Designing a minibinder for a gamma-glutamylcyclotransferase family protein

The target is a gamma-glutamylcyclotransferase family protein from Myxococcota, or possibly one domain of it. Its binding site combines helices and loops.

Target: MVLFVYGTLMRGERAHELLGRARCLGLARTAPLFELADLGAYPALVRGGSTAVVGELYEPDWETLASLDIYEGCPDLFRRESIELDGGGRCEAYLMPAGQAMRLPRIASGDWRSRGG

Starting 74-residue binder: QAPSPVVRSALKRLAKAVRLMRERRERRRANPGDEDPDVSRKRERAFDRIFRFMMKDLRAAMREQREARERRRQ

Co-folded model of the target and the binder:
Amino acid sequence: MVLFVYGTLMRGERAHELLGRARCLGLARTAPLFELADLGAYPALVRGGSTAVVGELYEPDWETLASLDIYEGCPDLFRRESIELDGGGRCEAYLMPAGQAMRLPRIASGDWRSRGG
Amino acid sequence: QAPSPVVRSALKRLAKAVRLMRERRERRRANPGDEDPDVSRKRERAFDRIFRFMMKDLRAAMREQREARERRRQ
Repeated sequence: MVLFVYGTLMRGERAHELLGRARCLGLARTAPLFELADLGAYPALVRGGSTAVVGELYEPDWETLASLDIYEGCPDLFRRESIELDGGGRCEAYLMPAGQAMRLPRIASGDWRSRGG
Repeated sequence: QAPSPVVRSALKRLAKAVRLMRERRERRRANPGDEDPDVSRKRERAFDRIFRFMMKDLRAAMREQREARERRRQ
């Protein structure tokens, strides 16, 4: 399976090591069907809107994925769902339900590394 | 003193992971044989991996907070 990561799991970010030996497939962007919410310590991908979110693609095994689901607080905080990538194709990503993210600031660029802080 | 957003996030993730695993272990004891022993072993390894990471991350977050506070005093 292919996982799109866009926050603390990206290369150089705090939780990247949790991907273990998962193969990196490179840089990617979502289709422009999302928003990126800012929770201060980490971002959240939210359905809706018109932002193409910047991230990276990986191929974790199921043991790594089980660990990531715990890290992401699934299913209460994040849910792993199928998403469309820019240029077509689908993969999985961790999303926050829109109601939970409604009052959070947005990262208009769609790029967690460009959030200014 | 109030924890930084990063420290607060690390504490919340750790607490949730511990609760999840405690609940899973309780269900396993109450219903022996409901889960394949190999699956149980793999889930315990995933938890151990996450717990070790979360403790490391919490310690790093606390160190960063201390260093930031000291810089503000200078």

Initially, the binder's first helix lies against target Y42, Y71, G73 and D76. Its second covers target L18, I70 and Y71, with salt bridges to target R14, E17 and E63. All structures and binding changes here are computed, and none is measured. Each candidate mutates the best design so far and is compared with it.

Q: What does R13->I do in the binder's first helix?

A: Predicted affinity decreases. Isoleucine still touches target Y71 but cannot hydrogen-bond to its backbone as arginine does, and contact with target Y42 disappears. These losses probably explain the drop.

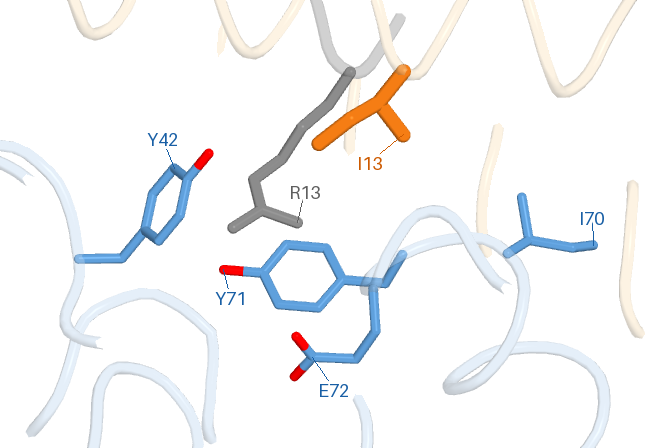
R13->I beside target Y42 and Y71, with the old side chain gray, the new one orange and target residues blue. Each close-up shows one of several predicted models, with close polar atoms joined by dashes; the text goes by what most predictions agree on, which may be fewer bonds.

Q: How do F53->I, M54->F and K56->V fare in the second helix?

A: Computed binding goes down sharply, and no reliable pose emerges. Originally, binder F53 nestles among target R14, A15, E17, L18 and Y71, binder M54 touches target Y71, and binder K56 pairs with target E17. Any of the three mutations could be responsible.

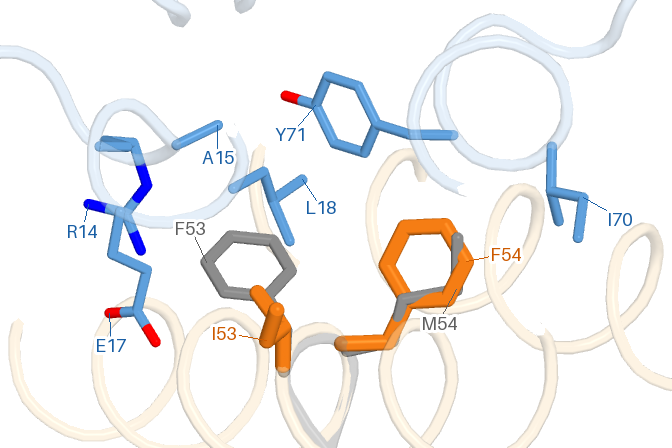
F53->I and M54->F, overlaid on the earlier pose, near target L18 and Y71.

Q: What follows from R13->M, R45->H and F53->Y?

A: The candidate is predicted to bind much more weakly. Tyrosine adds a hydrogen bond to target E17, but methionine loses the one to target Y71, and histidine gives up the salt bridge to target E63. The pose also shifts, making blame hard to assign.

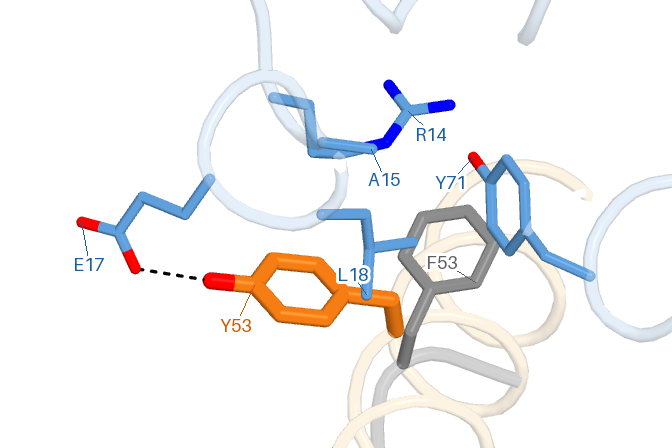
F53->Y near target E17, L18 and Y71, with the old binder overlaid on the new pose.

Q: And R13->M alone?

A: It is inferior by the score. Like isoleucine, methionine touches target Y71 but loses the backbone hydrogen bond and target Y42. A flexible nonpolar chain apparently cannot replace arginine's polar tip.

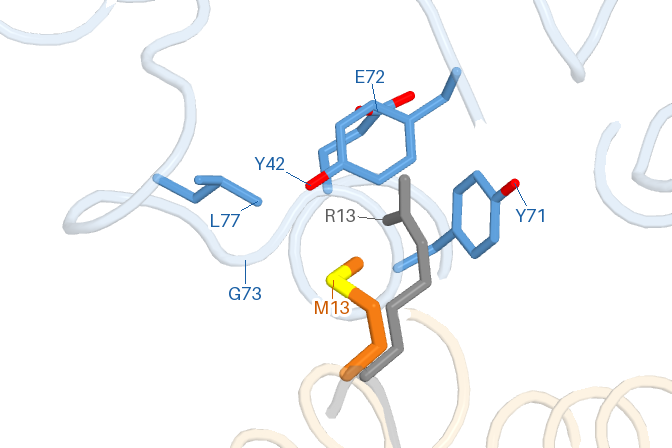
R13->M near target Y42, Y71 and G73.

Q: What happens with K56->E?

A: The modelled interface deteriorates severely, leaving no dependable pose. Lysine forms a salt bridge with target E17, so glutamate probably turns attraction into repulsion.

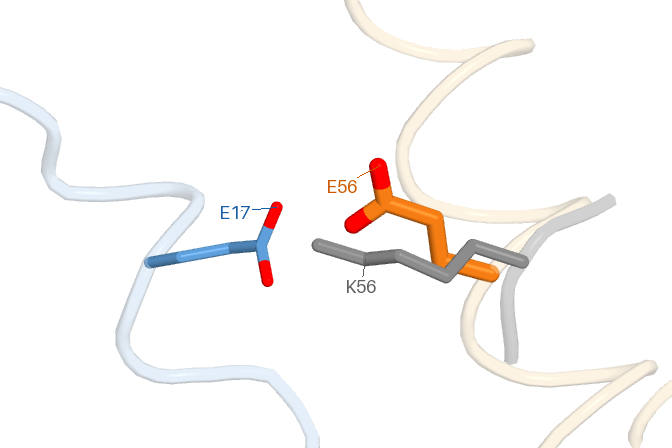
K56->E, overlaid on the earlier pose, beside target E17.

Q: What about V6->A, early in the first helix?

A: Predicted affinity increases, and the mutation is carried forward. Valine only grazes target R14 and A41. With alanine the pose shifts, and the residue packs against target L39 and Y42, its backbone hydrogen-bonding to the latter. Binder A10 and R13 also hydrogen-bond to target Y42, and binder P5 reaches target L104. The smaller side chain may let the helix settle closer, despite some contacts lost elsewhere.

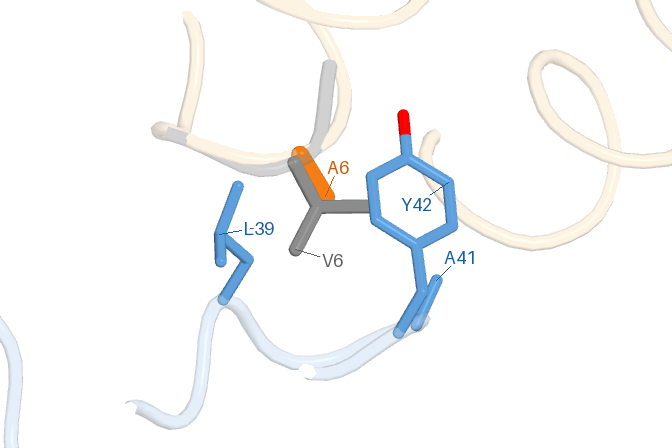
V6->A near target L39 and Y42, with the old binder overlaid on the new pose.

Q: How do A6->P, I50->V and A60->P work together?

A: The candidate is far inferior by the score and cannot be placed with confidence. The replaced alanines touch target L39, Y42 and R14, and binder I50 covers target S67, I70 and Y71. Prolines may distort the helices, while valine offers less packing surface.

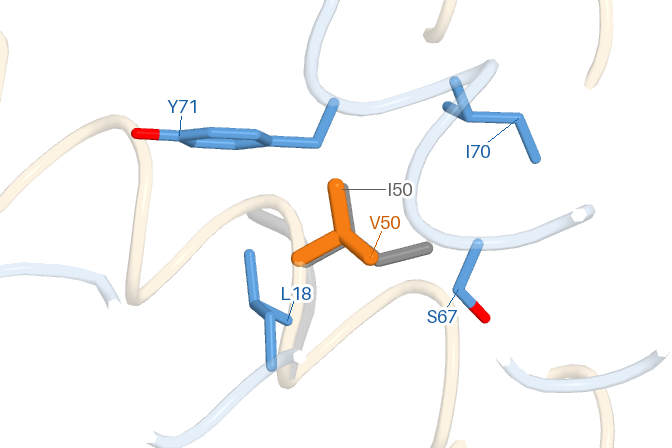
I50->V, overlaid on the earlier pose, near target S67, I70 and Y71.

Q: What comes of R13->V, F47->W and E64->N?

A: Computed binding goes down steeply. Valine loses arginine's hydrogen bonds to target Y42 and Y71, and asparagine loses glutamate's contacts with target G40 and A41. Tryptophan touches target I70, as phenylalanine does. The pose shifts, bringing binder E23 near the like charge of target D76, so several causes are plausible.

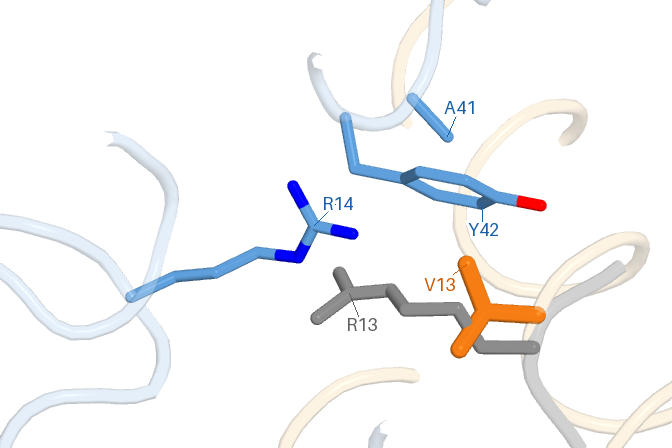
R13->V near target R14 and Y42, with the old binder overlaid on the new pose.

Q: What is the effect of P5->M, S9->E and A10->V?

A: The modelled interface improves, and all three are kept. Methionine retains proline's contacts with target L39 and L104 and also reaches target M96 and Q100. Valine packs against target Y42, while glutamate only brushes target Y42 and L77, where serine sits snugly. Broader nonpolar packing may outweigh the lost hydrogen bonds to target Y42, though no mutation is tested alone.

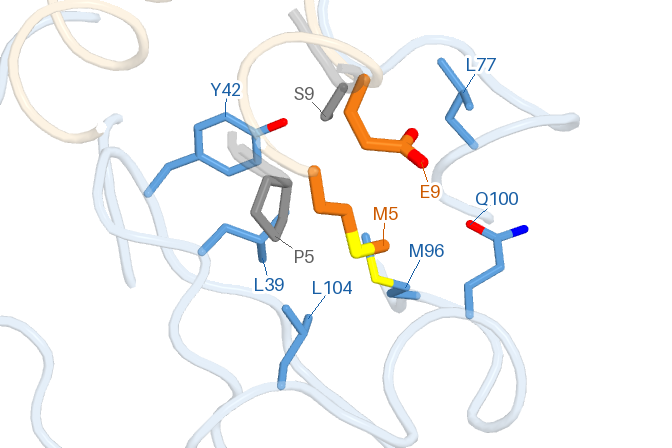
P5->M and S9->E near target L39, Y42, M96, Q100 and L104.

Q: How does the binder respond to E9->D, A17->K and E64->P?

A: Predicted affinity decreases greatly, and the binder adopts a different pose. Where alanine only skims target I70, lysine reaches target Y42, L77 and the Y71 backbone. Aspartate makes no lasting contact, and proline loses target G40 and may bend the second helix.

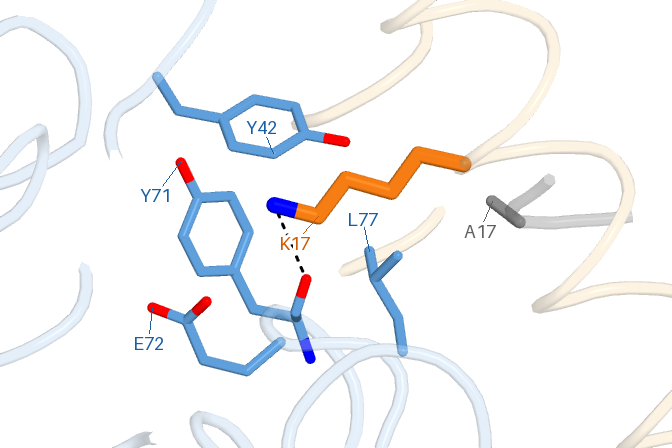
A17->K near target Y42, Y71 and L77, with the old binder overlaid on the new pose.

Q: What do K42->R, R49->L and F53->H bring?

A: This candidate is predicted to bind more tightly and becomes the best design so far. Arginine preserves the salt bridge to target E63. Leucine packs against target E17 and L18, where the old arginine makes little contact. Histidine still sits against target A15, L18 and Y71, adding hydrogen bonds to target E17 and the R14 backbone. Binder R52 also gains a salt bridge to target E17. The group seems to suit this partly polar, partly greasy patch.

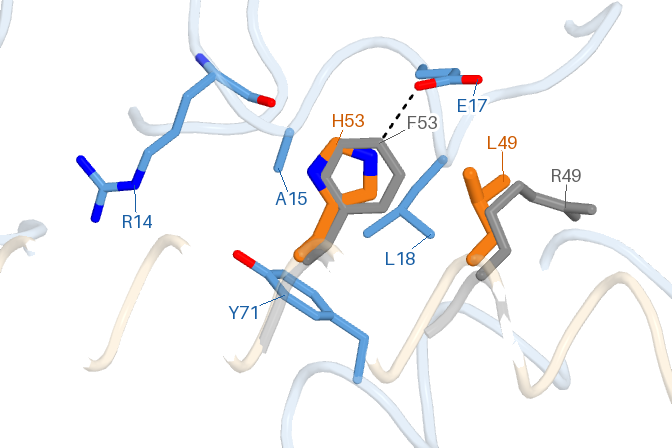
F53->H and R49->L near target R14, E17, L18 and Y71.

Q: What results from M5->V, A6->V and I50->L?

A: The modelled interface deteriorates badly. At binder position 5, valine loses all of methionine's contacts, probably for lack of reach, although valine at 6 adds target Y42. Leucine keeps target I70 and Y71 but loses S67. The salt bridge from binder K16 to target D76 also disappears.

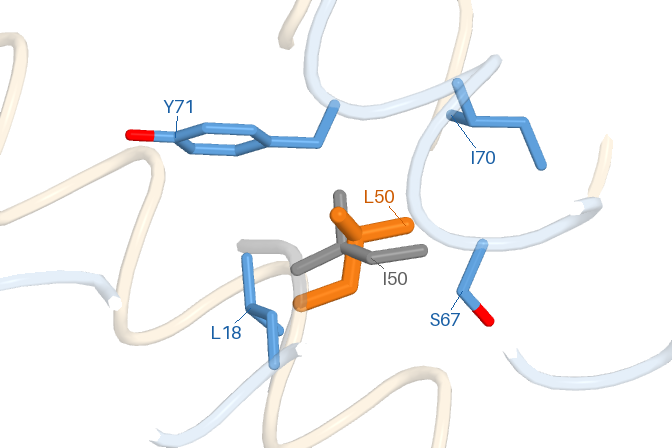
I50->L near target S67, I70 and Y71.

Q: What does K12->A do?

A: Computed binding is essentially unchanged, and lysine stays. Both residues touch target L77, suggesting that this contact does not need the charged tip.

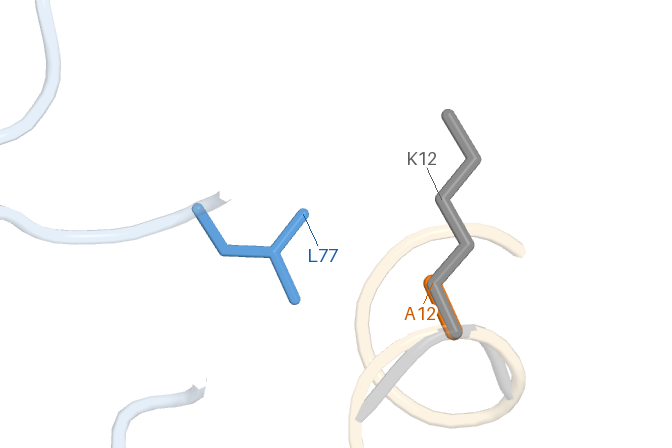
K12->A beside target L77.

Q: How do K16->H, I50->L and D57->Y fare?

A: The candidate is predicted to bind far more weakly, with no trustworthy pose. Binder K16 bonds to target D76 and the C74 backbone, and binder D57 to target R14 and Y71. Removing both charges plausibly costs two salt bridges, though reshaping binder I50 against target I70 and Y71 may contribute.

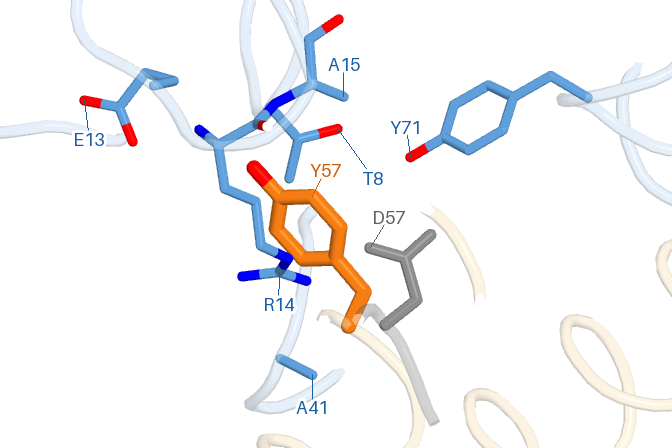
D57->Y, overlaid on the earlier pose, near target R14 and Y71.

Q: What happens with A6->H, K56->Y and A61->L?

A: Computed binding goes down a long way. All three gain packing: histidine with target L104, tyrosine with target R14 and leucine with target A41. However, binder M5 loses target L39, M96 and Q100, perhaps displaced by the bulky histidine next door.

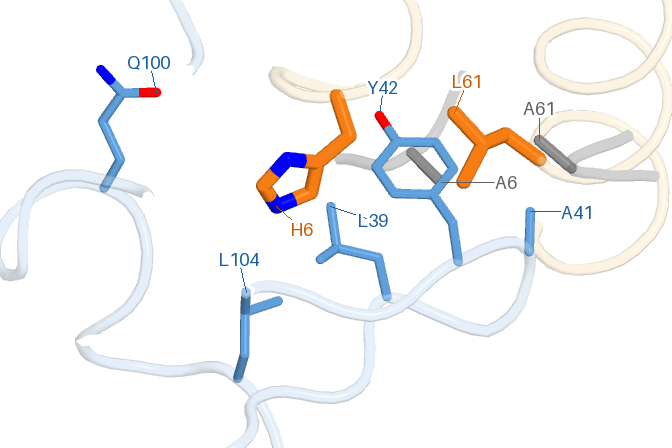
A6->H and A61->L near target L39, A41 and L104.

Q: What about R13->K?

A: Predicted affinity is about level, and arginine stays. Lysine loses contact with target E72 and G73 but keeps target L77 and the hydrogen bond to the target Y71 backbone. That fits a preference for a long, positively charged hydrogen-bond donor.

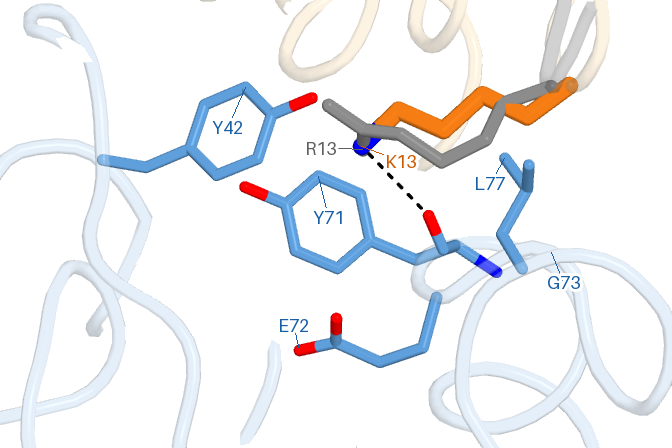
R13->K near target Y71, E72, G73 and L77.

The best design overall carries P5->M, V6->A, S9->E, A10->V, K42->R, R49->L and F53->H. It is predicted to bind much more tightly than the starting design, with a confidently modelled interface.

Final binder: QAPSMAVREVLKRLAKAVRLMRERRERRRANPGDEDPDVSRRRERAFDLIFRHMMKDLRAAMREQREARERRRQ

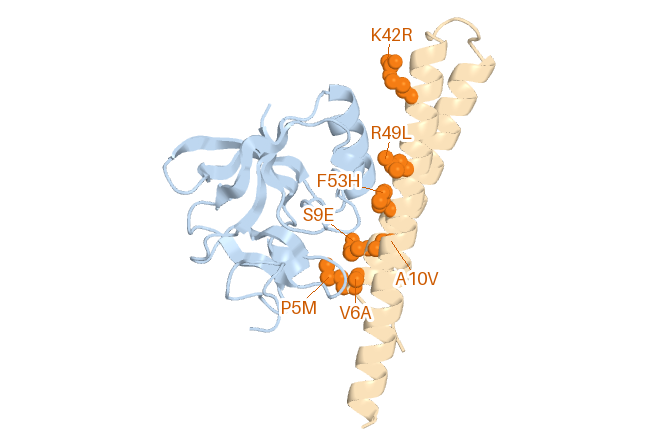
The final complex, with the target pale blue, the binder pale orange and side chains that differ from the start as orange spheres.

On the binder's first helix, the predictions favor a small residue at 6 and arginine or lysine at 13, bonded to the target Y71 backbone. On evidence from grouped mutations, they also favor a long nonpolar residue at 5 reaching target L39, M96 and L104, valine at 10 against target Y42, and lysine at 16 facing target D76.

On the second helix, again judged in groups, they favor nonpolar residues at 49 and 50 over target L18, I70 and Y71, and a hydrogen-bonding ring at 53. Charges should complement the target: positive at binder 42 and 52 for target E63 and E17, negative at binder 57 for target R14.

The predictions argue against nonpolar residues at binder 13, a negative charge at 56 near target E17 and, less certainly, bulk at 6 or new prolines within the helices.